Interviewer: The target is Peptidase M15 from Pseudomonadota.

Target sequence: MKKPATVQALEDLGRVRLSKHFFMRDFLYSEISQIEGIPNIPEYPDRAIEAGRGLCGQLLEPLQERFGRIHIRSAYRAPAVNARGAENNNQYSCAANEKNYAEHIWDYPDAEGHLGGYCLHRGAGIAALV

Starting minibinder: SLMEQLLDLIDKEVQEVVDEGVDVSDDEFNLPPEQKKKRKKIAKKLEKILKNLSEGARKVIISVILDVIFMLALRKMLN

Designer: All structures and outcomes here are computed rather than measured, with effects on binding read from predicted complexes and the scores of their interfaces.

Interviewer: The first step is D67A, in the binder's third helix. What happens?

Designer: It is predicted to impair binding severely, so Asp67 stays. The aspartate only grazes the target's Ile126, yet with alanine the complex cannot be placed reliably. So faint a contact does not explain the loss.

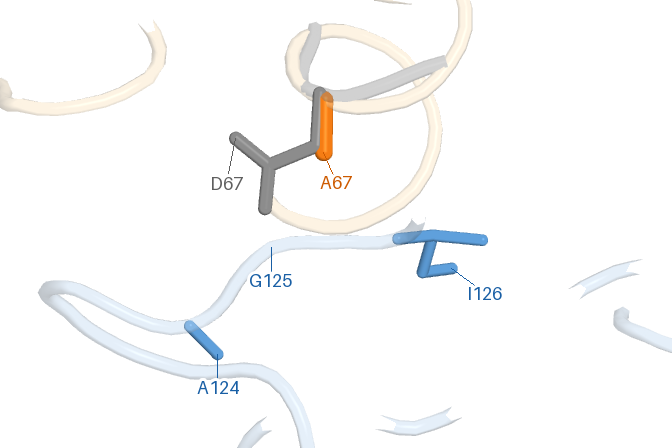
D67A laid onto the earlier pose near target Ala124, Gly125 and Ile126, with the old side chain gray, the new one orange and target residues blue. Dashes in these pictures mark polar contacts in a single prediction; the discussion ignores those that don't recur across predictions.

Interviewer: What about G56K, in the same helix?

Designer: That is expected to help, and it enters the parent sequence. Glycine has no lasting contact, whereas lysine forms salt bridges with Asp110 and Glu112 and a hydrogen bond to His114, all in a target loop. A long, positive side chain probably suits this acidic patch. Elsewhere, binder Glu28 gains a hydrogen bond to target Ser74, binder Lys59 bonds to the backbone of target Lys99, and binder Met71 settles against target Ile70.

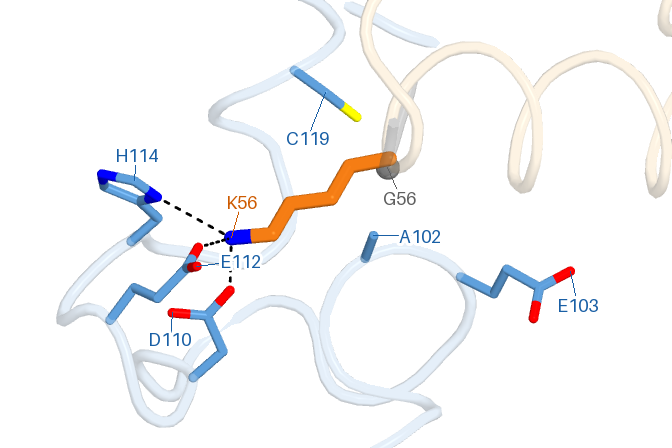
G56K with target Asp110, Glu112, His114 and Cys119.

Interviewer: And D11F, in the first helix?

Designer: It is far inferior by the score and is dropped. Asp11 makes a salt bridge with the target's Arg66 and rests against Phe67. With phenylalanine, no dependable binding arrangement emerges. The ring may be too bulky, and it offers the arginine no hydrogen-bond partner.

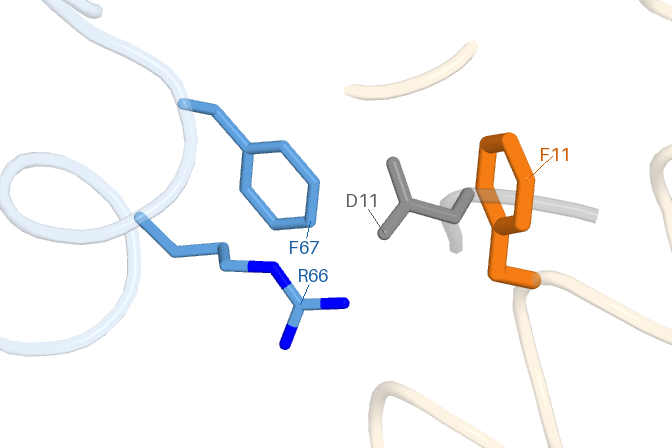
D11F laid onto the earlier pose beside target Arg66 and Phe67.

Interviewer: How does F29M fare, in the binder's loop?

Designer: It is expected to hurt badly, so Phe29 remains. The ring lies against the target's Glu31, Ile32 and Tyr92, and methionine no longer reaches Ile32. Hydrogen bonds from binder Glu28 to target Ser74 and from binder Lys56 to target His114 also vanish. A flexible chain seems a poor substitute for a broad, flat ring here.

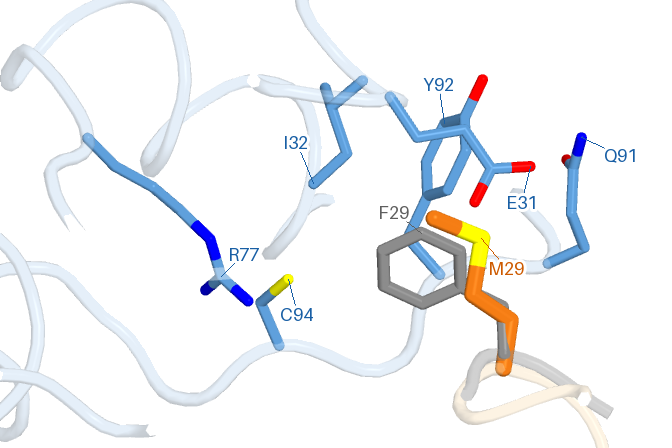
F29M with target Glu31, Ile32 and Tyr92.

Interviewer: What does V68D do in the third helix?

Designer: The change is predicted to impair binding greatly and is discarded. Val68 sits lightly against the target's Leu63 and Ile70, while the aspartate variant has no trustworthy placement. Burying a charge among hydrophobic side chains is costly, which may be the cause.

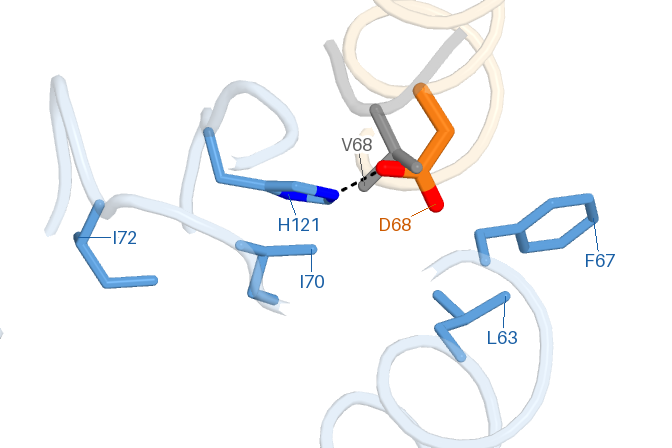
V68D with target Leu63, Phe67, Ile70 and Ile72.

Interviewer: And M71Q, a turn further along?

Designer: This one is superior by the score and joins Lys56 in the parent sequence. Methionine leans on the target's Ile70. Glutamine preserves that, adds contact with the target's His71, and hydrogen bonds to that residue's backbone. Its similar length and polar tip appear to suit a loop with an available backbone group.

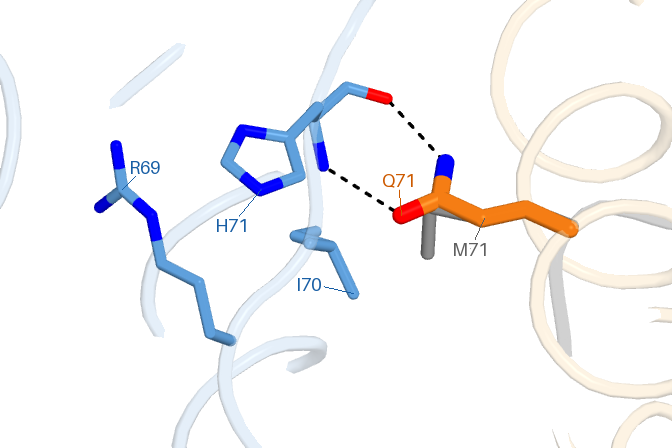
M71Q with target Arg69, Ile70 and His71.

Interviewer: What comes of D27G, in the loop?

Designer: The score is about level, and the change is not kept. Asp27 lies near the target's Glu31, a like charge. Glycine removes that pairing and just brushes target Arg73, while binder Phe29 gains contact with target Cys94. Perhaps the repulsion is mild, or added flexibility offsets the relief.

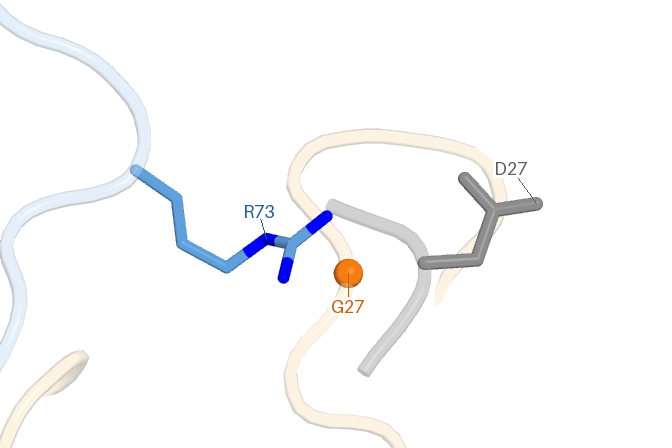
D27G beside target Arg73.

Interviewer: How about I10V, in the first helix?

Designer: It is expected neither to help nor to hurt, so Ile10 stays. Both side chains meet the target's Phe67, suggesting that the smaller one suffices. Binder Ile65 and Val68 also close onto target Leu63, without a net gain.

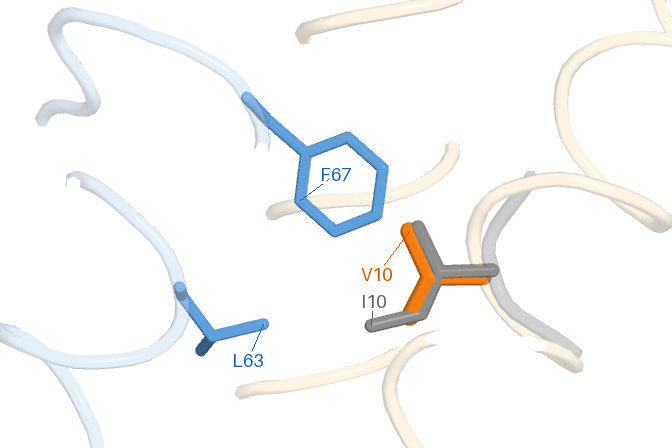
I10V with target Leu63 and Phe67.

Interviewer: What about L53M, in the loop before the third helix?

Designer: Predicted binding is essentially unchanged, and the parent sequence stands. Leucine rests on the target's Ala128 and methionine on Ile126, apparently an even trade of hydrophobic contacts.

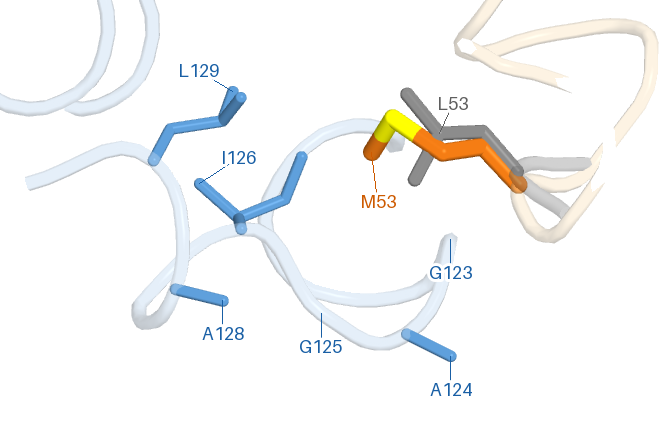
L53M with target Ile126, Ala128 and Leu129.

Interviewer: And L53H?

Designer: It ties with the parent sequence and is not adopted. Histidine swaps leucine's contact with target Ala128 for glancing touches along Ala124, Gly125, Ile126, Ala128 and Leu129. The position seems to tolerate a more polar residue.

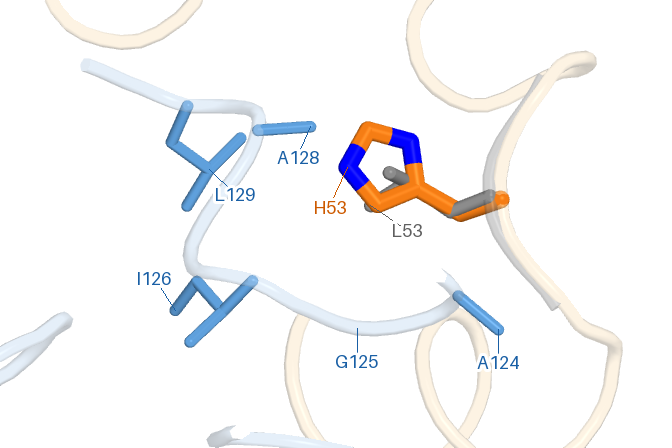
L53H with target Ala124, Gly125, Ile126, Ala128 and Leu129.

Interviewer: What is the outcome of F29L?

Designer: Leucine is expected to hurt, though less than methionine, and is rejected. It too keeps the target's Glu31 and Tyr92 but loses Ile32. Binder Val60 also leaves target Ala102, and binder Ser63 loses its hydrogen bond to target Glu103. Both replacements suggest that hydrophobicity is not enough without the ring's shape and reach.

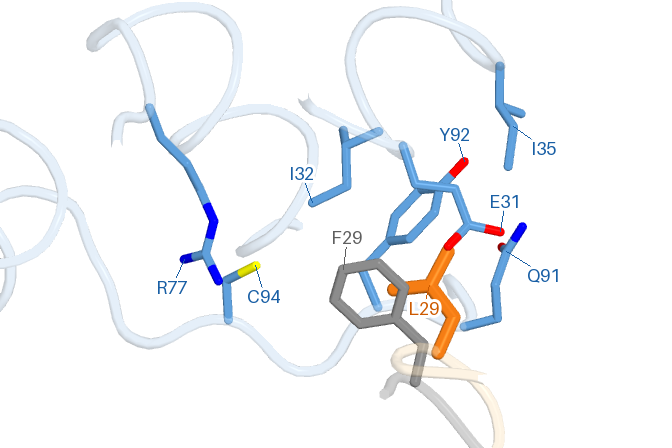
F29L with target Glu31, Ile32 and Tyr92.

Interviewer: How does L2V do, at the start of the first helix?

Designer: It makes no real difference to the score, and Leu2 is retained. Leucine lies against the target's Ala128 and Leu129, whereas the shorter valine holds no consistent contact. Binder Ile61 loses Leu129 as well, so these contacts probably contribute little.

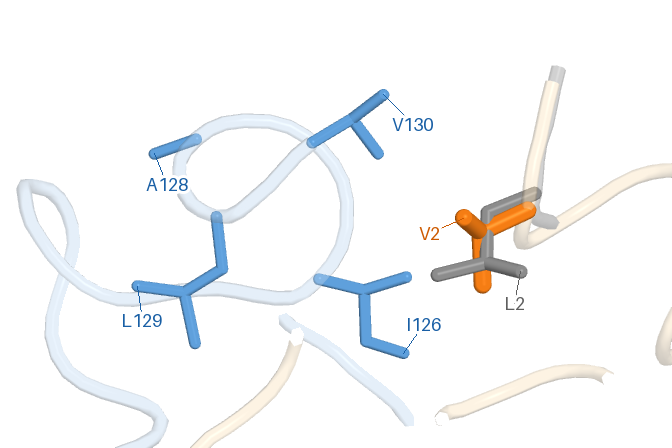
L2V with target Ala128, Leu129 and Val130.

Interviewer: And S1E, at the binder's amino terminus?

Designer: It is inferior by the score, so Ser1 stays. Either residue merely skims the target's Leu129 and Val130. Binder Glu4 gains a salt bridge with target Arg66, while binder Ile61 loses target Leu129. A negative charge may be unwelcome by the target's hydrophobic chain end, but the contacts give no clear explanation.

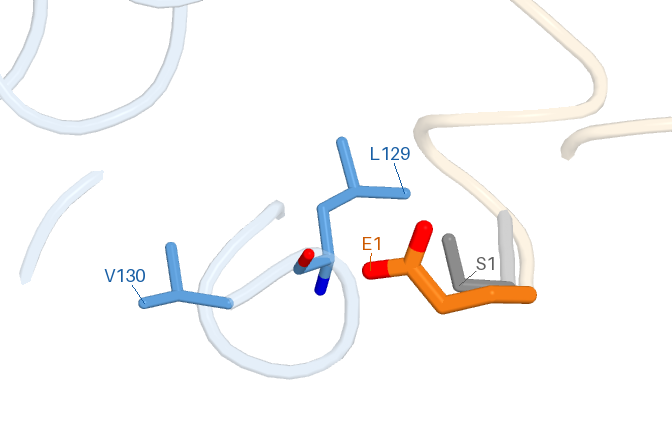
S1E with target Leu129 and Val130.

Interviewer: What happens with L72F, in the third helix?

Designer: Predicted binding holds about steady, and the change is left out. Leucine already meets the target's Phe67, and phenylalanine extends to Gly68 and Ile70 too. There seems to be room for a ring, but no reward for it.

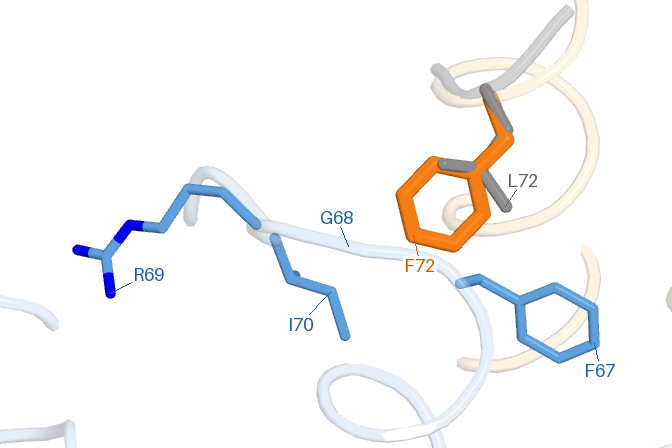
L72F with target Phe67, Gly68 and Ile70.

Interviewer: And L6V, in the first helix?

Designer: The effect on the score is negligible, so Leu6 remains. Its slight touch on the target's Leu129 disappears with valine, and was probably adding little.

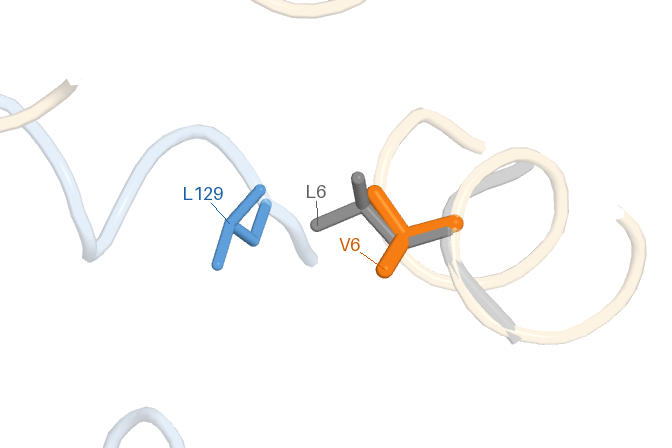
L6V beside target Leu129.

Interviewer: What does L53Y bring?

Designer: It scores much like the parent sequence, which keeps leucine. Tyrosine exchanges target Ala128 for Ile126 and Leu129 and hydrogen bonds to the backbone of Ala127, while binder Lys56 slips off target Cys119. Methionine, histidine and tyrosine all fare alike, so this position looks permissive.

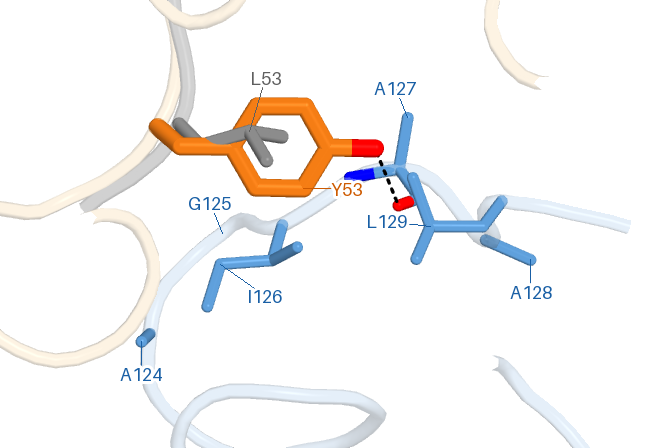
L53Y with target Ile126, Ala127, Ala128 and Leu129.

Interviewer: How does Q71H turn out?

Designer: It is predicted to impair binding sharply, and Gln71 stays. Glutamine's contacts with target Ile70 and His71 go, including the backbone hydrogen bond, and histidine finds no stable replacement. Also lost are the links from binder Lys56, Val60 and Val68 to target His114, Glu103 and Ile70, respectively. The shorter, stiffer histidine probably cannot follow the path that methionine and glutamine take.

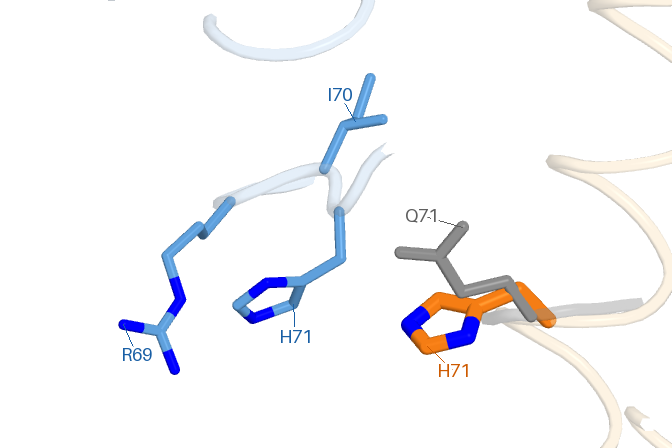
Q71H with target Arg69, Ile70 and His71.

Interviewer: What about D11Q?

Designer: By the score it is neither superior nor inferior, and it is not carried forward. Glutamine replaces the salt bridge to the target's Arg66 with a hydrogen bond and still meets Phe67. Set beside the phenylalanine result, this suggests that a polar partner for the arginine matters more than a full charge.

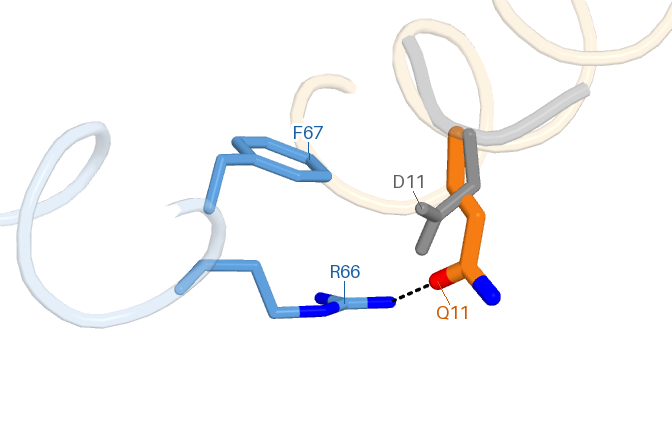
D11Q with target Arg66 and Phe67.

Interviewer: And L2T?

Designer: No appreciable change in binding is predicted, so the parent sequence holds. Threonine gives up leucine's contact with target Ala128, keeps Leu129, and forms a hydrogen bond with it between the backbones. As with valine, a smaller side chain seems acceptable.

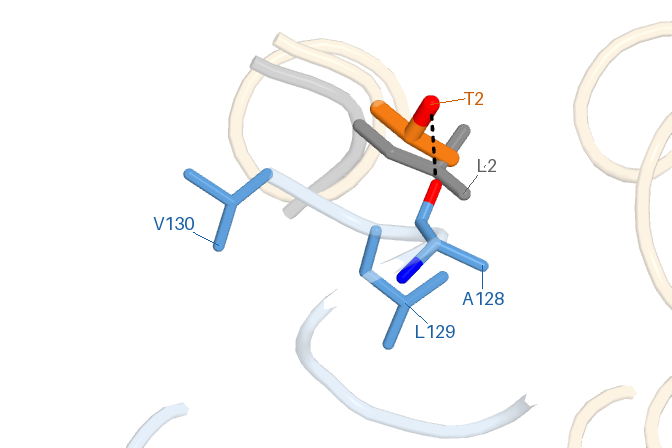
L2T with target Ala128, Leu129 and Val130.

Interviewer: Which design comes out best overall?

Designer: The one carrying G56K and M71Q. It is far superior to the starting design by the score, and its interface is predicted with confidence.

Final sequence: SLMEQLLDLIDKEVQEVVDEGVDVSDDEFNLPPEQKKKRKKIAKKLEKILKNLSEKARKVIISVILDVIFQLALRKMLN

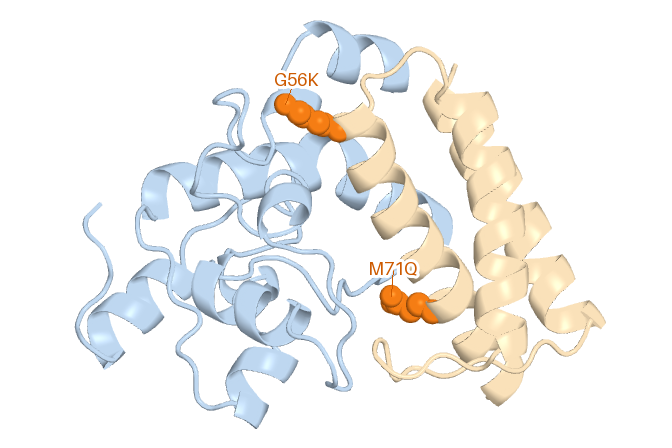
The whole final complex, with the target pale blue, the binder pale orange and the side chains that differ from the start as orange spheres.

Interviewer: What does this target want from a binder?

Designer: The predictions favor lysine at binder position 56, facing the target's Asp110, Glu112 and His114, and glutamine at 71, reaching the backbone of target His71. They favor phenylalanine at 29, spanning target Glu31, Ile32 and Tyr92, and a polar partner for target Arg66 at 11, either aspartate or glutamine. Hydrophobic binder residues at 10, 68 and 72 cover the target surface around Phe67 and Ile70, with some latitude in size at 10 and 72. Binder Asp67 is worth keeping, though its role is unexplained.

Binder positions 2, 6, 27 and 53 accept the replacements tried, without predicted benefit. The predictions argue against a negative charge at 68 or 1, phenylalanine at 11, alanine at 67, histidine at 71, and trading the ring at 29 for an aliphatic chain.